The target was a bacterial Smr domain-containing protein: MKSLDLHGISHESAKVLVVTFIDSNLDKLPIEIITGNSNYMKKIVLDIVNKYDLKASPKNYYNLGCLVINN

The starting binder was a nanobody (VHH): QVQLVESGGGLVQAGGSLRLSCAASGFTDNSFSTHWYRQAPGKEREWVAAILWRTGRTHYADSVKGRFTISRDNAKNTVYLQMNSLKPEDTAVYYCNVIELRYNGPNPQYWGQGTQVTVSS

The two are predicted to dock like this:
């Protein structure tokens, strides 16, 4: 599963990278986006994922800093 | 070793134009994005524009859309920011930022030293 790690990436740069990552992997879902503990970074990712009509969920119950993106 | 060199800054009157350059060396593939940021004294660093190396796709902040154009020259490994219809509020140090997309680990970032743009009224 391919993973995009957003640690150390600014919010505006992250928007560009997330769009690029999803576009490049639409036929290779699931993919993973690591947001860390930033609620604002998670909102950025969730808003973009919703525009693609995809689903995002935490990787597991205790790790909310990693989102799995699926159909 | 990756190196980034910005150039093209200077003093210009409002309504004028400048073209910034970000020359890159030391990259071995084309899976990266180039971003321009700016920072005025006493303000937070502001994202301006981005270009994806492989696709040429561009993105702009609302404050510069229609006035600034980001482009690249693959043969020279150089990204340009064409700034038209400049306003005094565009006065800032402009920074080139390159993010190498690896998709299997951390994404290295590289920053240039910055180039000053001053727009007088």
């Amino acid at each position: 599963m391919k993973s995009l790690d957003l640690h150390g990436i600014s919010h505006e740069s992250a928007k560009v990278l997330v769009v690029t990552f999803i576009d490049s992997n639409l036929d290779k879902l699931p993919i993973e986006i690591i947001t860390g503990n930033s609620n604002y970074m998670k909102k950025i990712v969730l808003d973009i994922v919703n525009k693609y009509d995809l689903k995002a969920s935490p990787k597991n119950y205790y790790n909310l800093g990693c989102l799995v993106i699926n159909n | 070793q990756v190196q980034l060199v910005e150039s093209g800054g200077g003093l210009v009157q409002a309504g004028g134009s400048l073209r910034l350059s970000c020359a890159a060396s030391g990259f071995t593939d084309n899976s990266f994005s180039t971003h321009w940021y700016r920072q005025a004294p006493g303000k937070e660093r502001e994202w301006v524009a981005a270009i994806l190396w492989r696709t040429g796709r561009t993105h702009y902040a609302d404050s510069v859309k229609g006035r600034f154009t980001i482009s690249r020259d693959n043969a020279k490994n150089t990204v340009y920011l064409q700034m038209n219809s400049l306003k005094p509020e565009d006065t800032a140090v402009y920074y080139c930022n390159v993010i190498e997309l690896r998709y299997n680990g951390p994404n290295p970032q590289y920053w240039g030293q910055g180039t000053q743009v001053t727009v007088s009224s």

The site centered on a target helix carrying Ser13, Val16, Leu17, Thr20 and Phe21, together with a strand (Ser3 to Asp5) and a loop (Gly8 to Ser10). Numbering is sequential along each chain, not by an antibody scheme. All structures were modeled, so read every binding effect as a prediction rather than a measurement.

## Design 1

The edit p.Gly105Asp replaced a CDR3 glycine that only grazed target Asp5. Binding would probably be unchanged, so the starting nanobody remained the current lead. Asp105 stayed marginal, and binder Asn104 gained backbone hydrogen bonds with target Ser3, to no evident benefit.

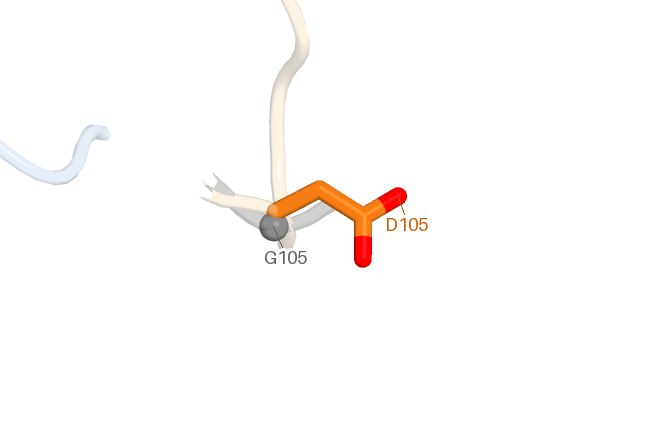
The p.Gly105Asp site, with no target residue near enough to draw; close-ups show old side chains in gray, new ones in orange and target residues in blue. Throughout, dashed lines are the polar contacts of just the one model drawn; the text follows the consensus of the predictions, so the two can differ.

## Design 2

In CDR2, p.Arg54Ser removed an arginine that had no consistent target contact. The variant brought no predicted gain or loss. Serine found no partner either, suggesting that this position contributed little.

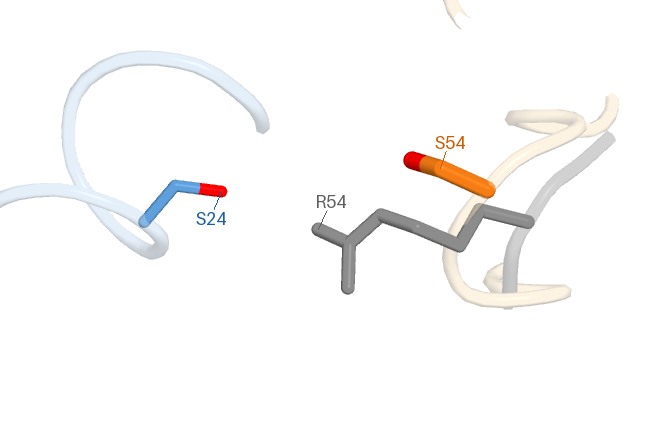
Binder p.Arg54Ser near target Ser24.

## Design 3

The combination p.Ala50Ile/p.His59Trp/p.Tyr103Met changed two CDR2 residues resting on target Val16, plus a CDR3 tyrosine that met target Leu4 and Phe21 and paired backbones with Ser3. Afterward, the binder was predicted to hold on far more loosely than the current lead. No reliable binding pose emerged, and no single edit could be blamed.

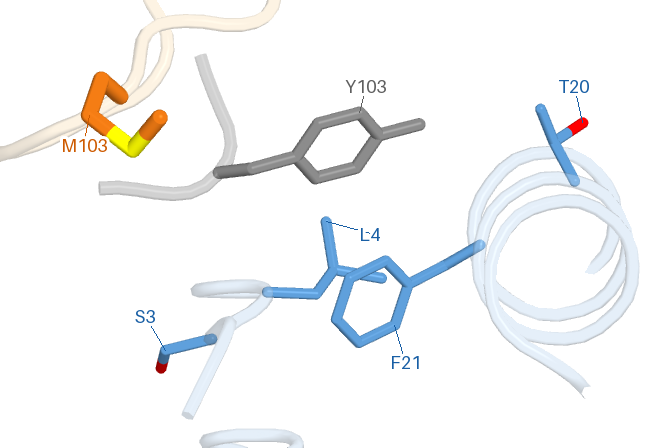
Binder p.Tyr103Met overlaid on the earlier pose, with target Ser3, Leu4, Thr20 and Phe21.

## Design 4

With p.Ala50Phe, an aromatic side chain replaced the methyl lying against target Val16. In the model, this seemed to hurt binding badly. The binder's placement became uncertain, perhaps because there was little room beside the helix.

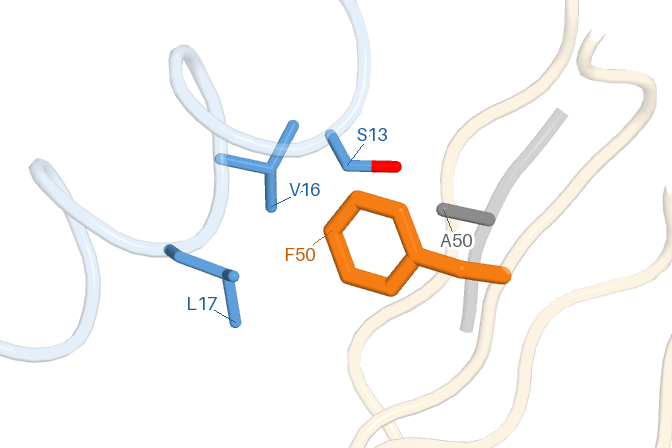
Binder p.Ala50Phe with target Ser13, Val16 and Leu17.

## Design 5

In CDR1, p.His35Tyr replaced a histidine that hydrogen-bonded to target Ser13 and nestled against both Ser13 and Val16. The computed call was strongly unfavorable. There was no trustworthy pose; the longer tyrosine probably could not reproduce histidine's fit.

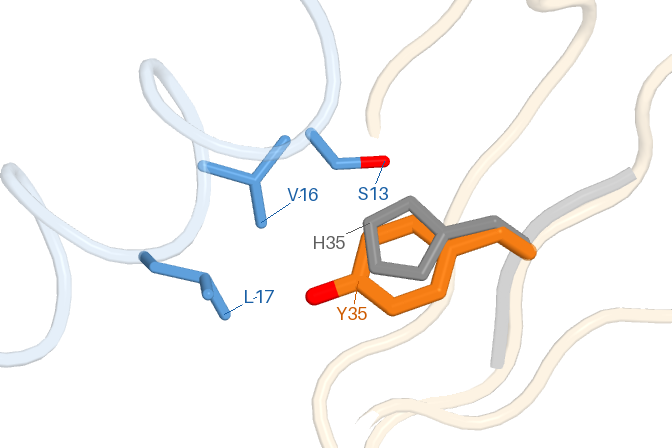
Binder p.His35Tyr overlaid on the earlier pose, with target Ser13, Val16 and Leu17.

## Design 6

The edit p.Ser33Asp put a charge in CDR1, where serine had brushed target Leu17. Binding would be expected to suffer. The model could not place this variant confidently, and a carboxylate may have been costly to desolvate beside a leucine.

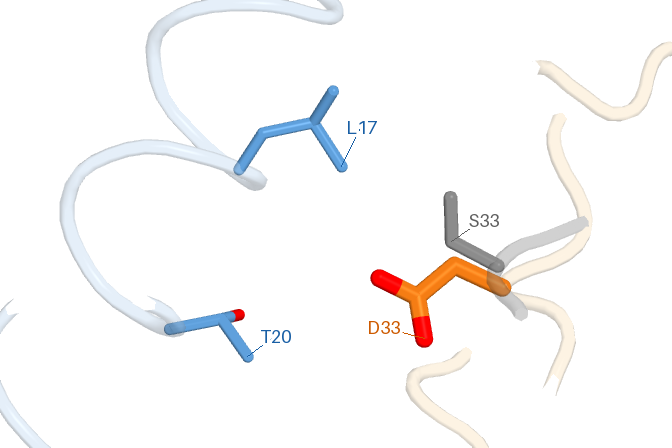
Binder p.Ser33Asp overlaid on the earlier pose, with target Leu17 and Thr20.

## Design 7

In p.Ser33Val/p.His35Leu/p.Tyr103Asn, the outgoing serine had skimmed target Leu17, the histidine had met Ser13 and Val16, and the tyrosine had engaged Ser3, Leu4 and Phe21. The variant was one to drop, with far weaker predicted binding. Its pose was unresolved; losing histidine's hydrogen bond or tyrosine's ring could have contributed.

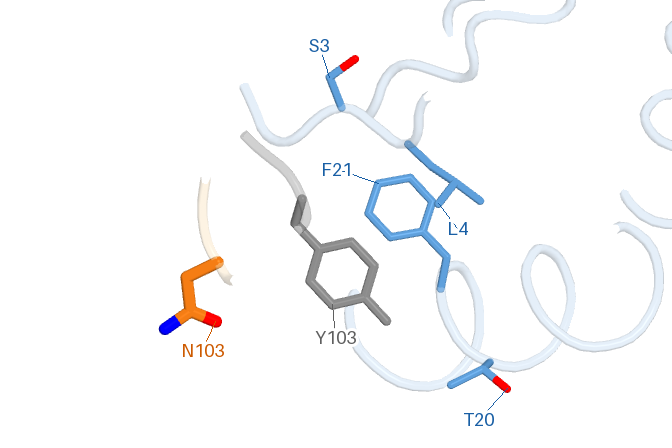
Binder p.Tyr103Asn overlaid on the earlier pose, with target Ser3, Leu4 and Phe21.

## Design 8

Next, p.Ser33Asn put a neutral amide in place of the serine bordering target Leu17. The modeled grip was looser than the current lead's. No dependable pose formed, and since asparagine is uncharged, size or polarity probably mattered here too.

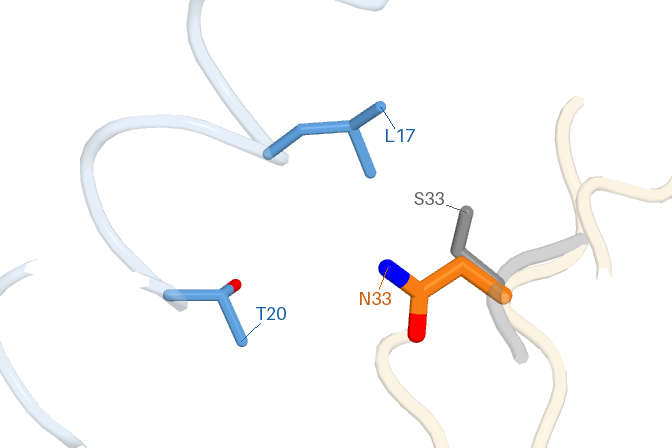
Binder p.Ser33Asn overlaid on the earlier pose, with target Leu17 and Thr20.

## Design 9

In CDR3, p.Ile99Phe exchanged an isoleucine seated against target Ile9 and Leu17. This appeared to weaken predicted binding severely. The complex was left uncertain; both side chains are hydrophobic, so shape or bulk was the likely problem.

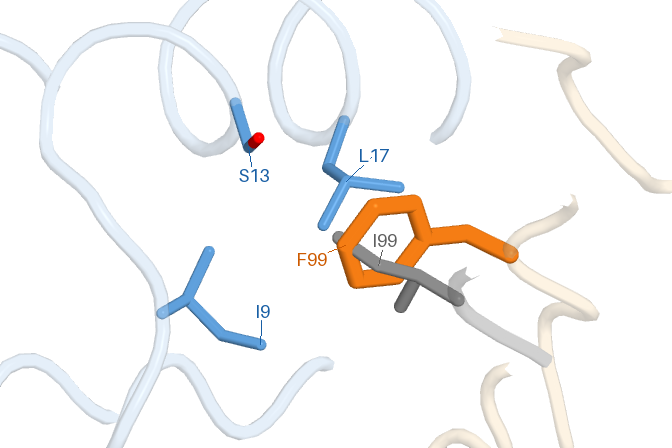
Binder p.Ile99Phe with target Ile9, Ser13 and Leu17.

## Design 10

The edit p.Ser33Glu swapped the serine at the edge of target Leu17 for a long acidic side chain. The predicted effect was very unfavorable, again without a credible pose. Combining charge with extra length may explain why it fared worse than aspartate or asparagine.

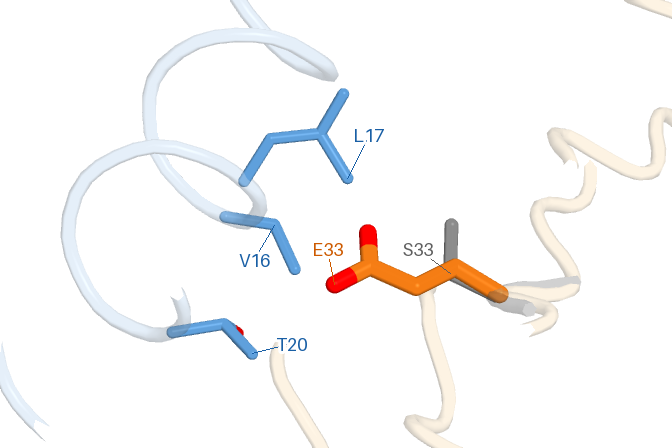
Binder p.Ser33Glu overlaid on the earlier pose, with target Val16, Leu17 and Thr20.

## Design 11

With p.Arg54Thr, a branched residue replaced the arginine that lacked a steady partner. Binding would be expected to stay about the same, and the edit was not kept. Like serine, threonine made no lasting contact, consistent with a peripheral position.

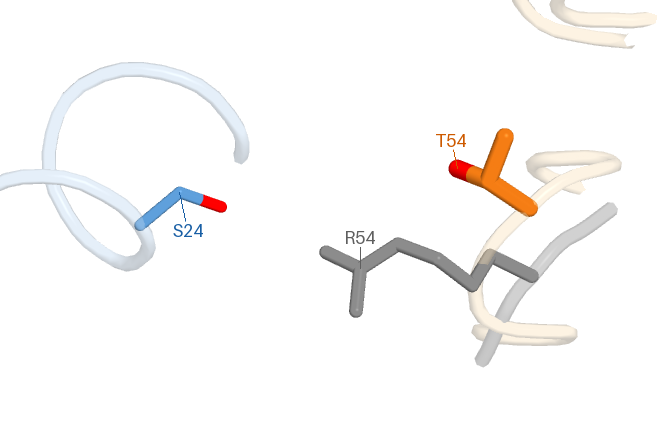
Binder p.Arg54Thr near target Ser24.

## Design 12

In CDR3, p.Leu101Arg replaced a leucine that leaned on target Leu17. This variant was a discard, predicted to bind far worse. It could not be placed reliably, plausibly because a long, charged side chain suited this hydrophobic patch poorly.

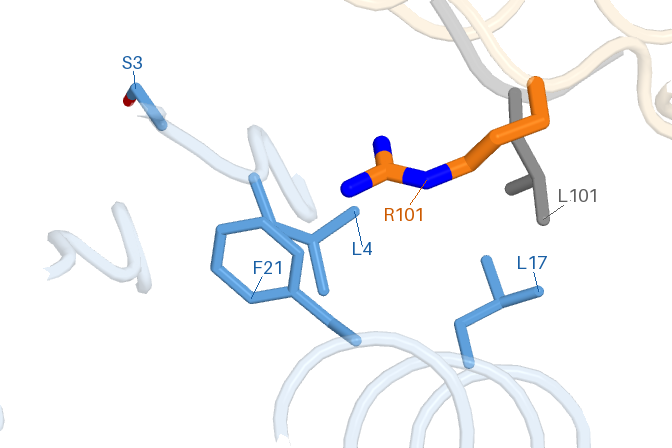
Binder p.Leu101Arg overlaid on the earlier pose, with target Leu4, Leu17 and Phe21.

## Design 13

The edit p.Gln109Asn shortened a CDR3 amide that hydrogen-bonded to the target's Gly8 backbone and touched Ile9. The binder was predicted to hold about as tightly as the current lead, which stayed. Asparagine kept both contacts, probably explaining the tie. Meanwhile, binder Tyr37 traded its hydrogen bond with target Ser10 for one with the Ser13 backbone.

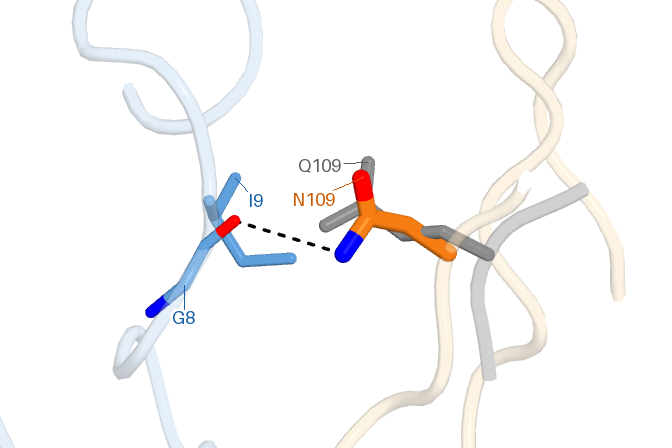
Binder p.Gln109Asn with target Gly8 and Ile9.

## Design 14

Three aromatics arrived with p.His35Trp/p.Leu52Tyr/p.Asn107Phe. Histidine had contacted target Ser13 and Val16, leucine had rested on Thr20, and asparagine had hydrogen-bonded to the Asp5 backbone. Together, the edits seemed very harmful to modeled binding. No convincing pose remained; crowding was plausible, but the individual effects were inseparable.

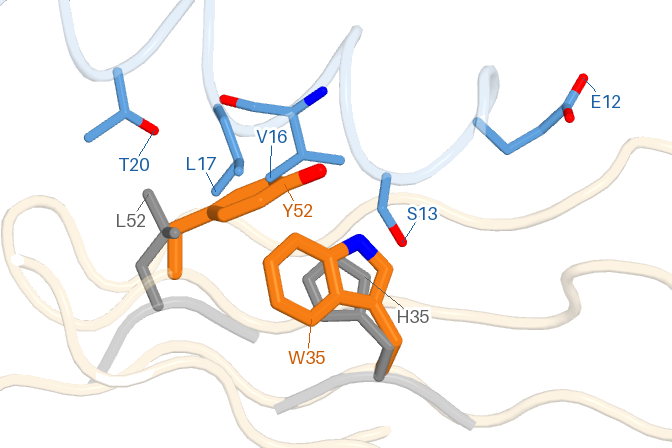
Binder p.His35Trp/p.Leu52Tyr overlaid on the earlier pose, with target Ser13, Val16 and Thr20.

## Design 15

The set p.Ser31Ile/p.Leu101Ile/p.Gln109Asn changed a CDR1 serine without stable contacts, the leucine on target Leu17, and the glutamine at target Gly8 and Ile9. The computed verdict was heavily unfavorable, with no secure pose. Since p.Gln109Asn alone had been neutral, suspicion fell on the other edits or the combination.

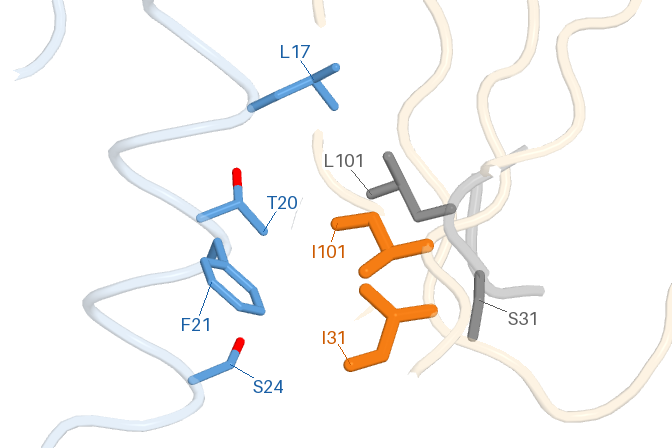
Binder p.Ser31Ile/p.Leu101Ile with target Leu17, Thr20, Phe21 and Ser24.

## Design 16

On its own, p.Leu101Ile moved the branch point of the side chain against target Leu17. Binding would be expected to improve greatly, and this became the current lead.

Ile101 still met target Leu17, while binder Tyr103 gained contact with target Lys2 and binder Asn104 formed backbone hydrogen bonds with target Ser3. Beta-branched residues favor extended backbones, so isoleucine may have aligned CDR3 with the target strand. Those bonds had also appeared in design 1 without benefit, however, so they were unlikely to be the whole explanation. The result also pointed to p.Ser31Ile, or interplay between edits, as the trouble in design 15.

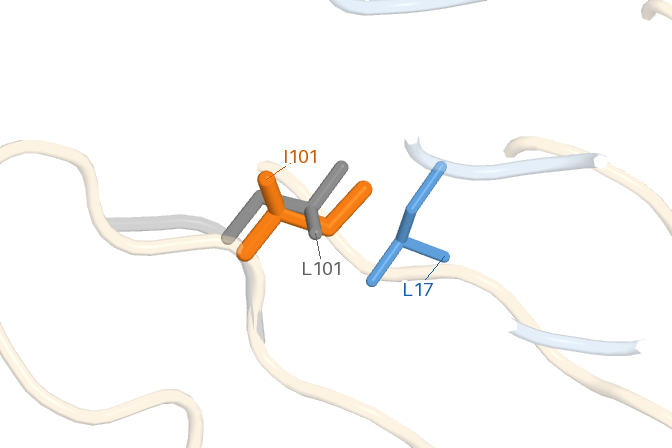
Binder p.Leu101Ile with target Leu17.

## Design 17

With Ile101 in place, p.Leu52Val trimmed the CDR2 leucine resting on target Thr20. The variant was a keeper, predicted to bind better, and became the current lead. Val52 only skimmed target Val16 and Thr20, and binder Tyr103 lost its contact with target Lys2. The contacts did not explain the gain, though a smaller side chain may have eased the fit.

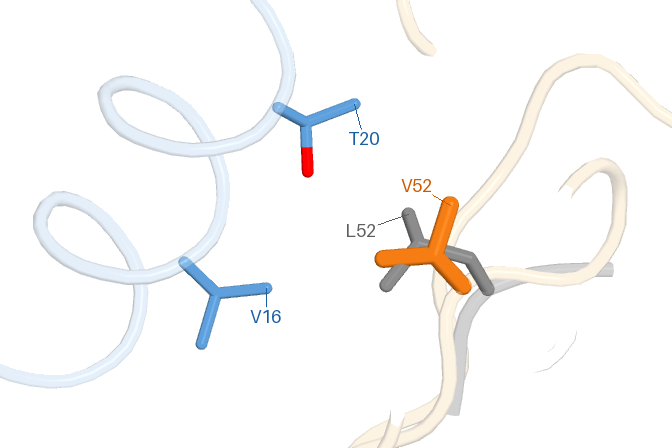
Binder p.Leu52Val with target Val16 and Thr20.

## Design 18

On top of Ile101 and Val52 came p.Thr34Val/p.Arg57Lys/p.Gly105Tyr. Threonine had made no regular contact, arginine had formed a salt bridge with target Asp23, and glycine had grazed target Asp5. Afterward, the binder was predicted to hold more tightly than the current lead, so all three were kept. Val34 remained out of steady contact, Lys57 preserved the bridge, and Tyr105 scarcely reached the target. The contacts offered no explanation, and no one edit could be credited.

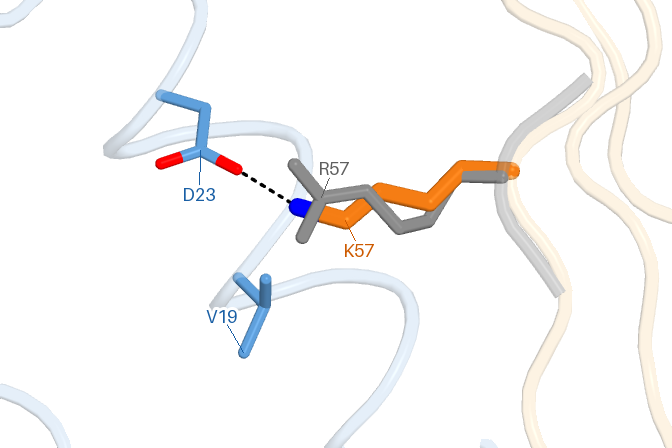
Binder p.Arg57Lys with target Val19 and Asp23.

## What the predictions favored

The best overall was design 18, carrying p.Thr34Val/p.Leu52Val/p.Arg57Lys/p.Leu101Ile/p.Gly105Tyr, with a confidently modeled interface and far better predicted binding than the start.

Its sequence was: QVQLVESGGGLVQAGGSLRLSCAASGFTDNSFSVHWYRQAPGKEREWVAAIVWRTGKTHYADSVKGRFTISRDNAKNTVYLQMNSLKPEDTAVYYCNVIEIRYNYPNPQYWGQGTQVTVSS

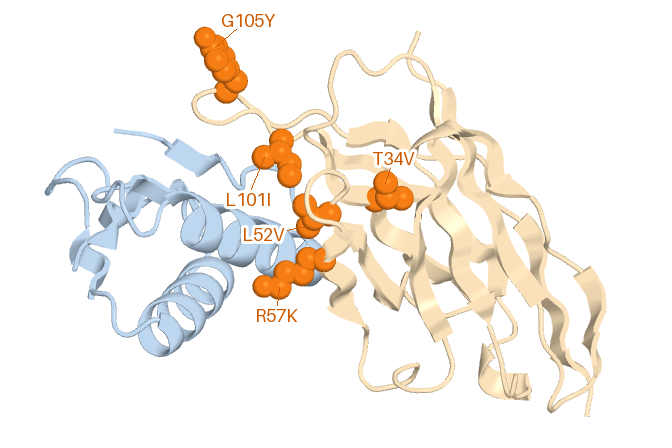
The final complex, with the target in pale blue, the binder in pale orange and side chains that differ from the start as orange spheres.

Along the target helix, the predictions favored compact aliphatic binder residues: Ile99 and Ile101 against target Leu17, Ala50 against target Val16, and Val52 near target Thr20. Polar contacts framed that patch, with binder His35 and Tyr37 hydrogen-bonding to target Ser13, and a positive charge at binder position 57 pairing with target Asp23. Binder Trp47 and His59 added contacts with target Glu12 and Val16, respectively.

At the strand and loop, the favored CDR3 laid Tyr103 against target Leu4 and Phe21, and hydrogen-bonded Asn104, Asn107 and Gln109 to the backbones of target Ser3, Asp5 and Gly8. Either amide served at binder position 109, and position 54 tolerated small polar residues.

The predictions argued against larger aromatics at binder positions 35, 50 and 99, arginine at 101, and acids or asparagine in place of the small Ser33. Close to this helix, they favored subtle changes in shape over added bulk or charge.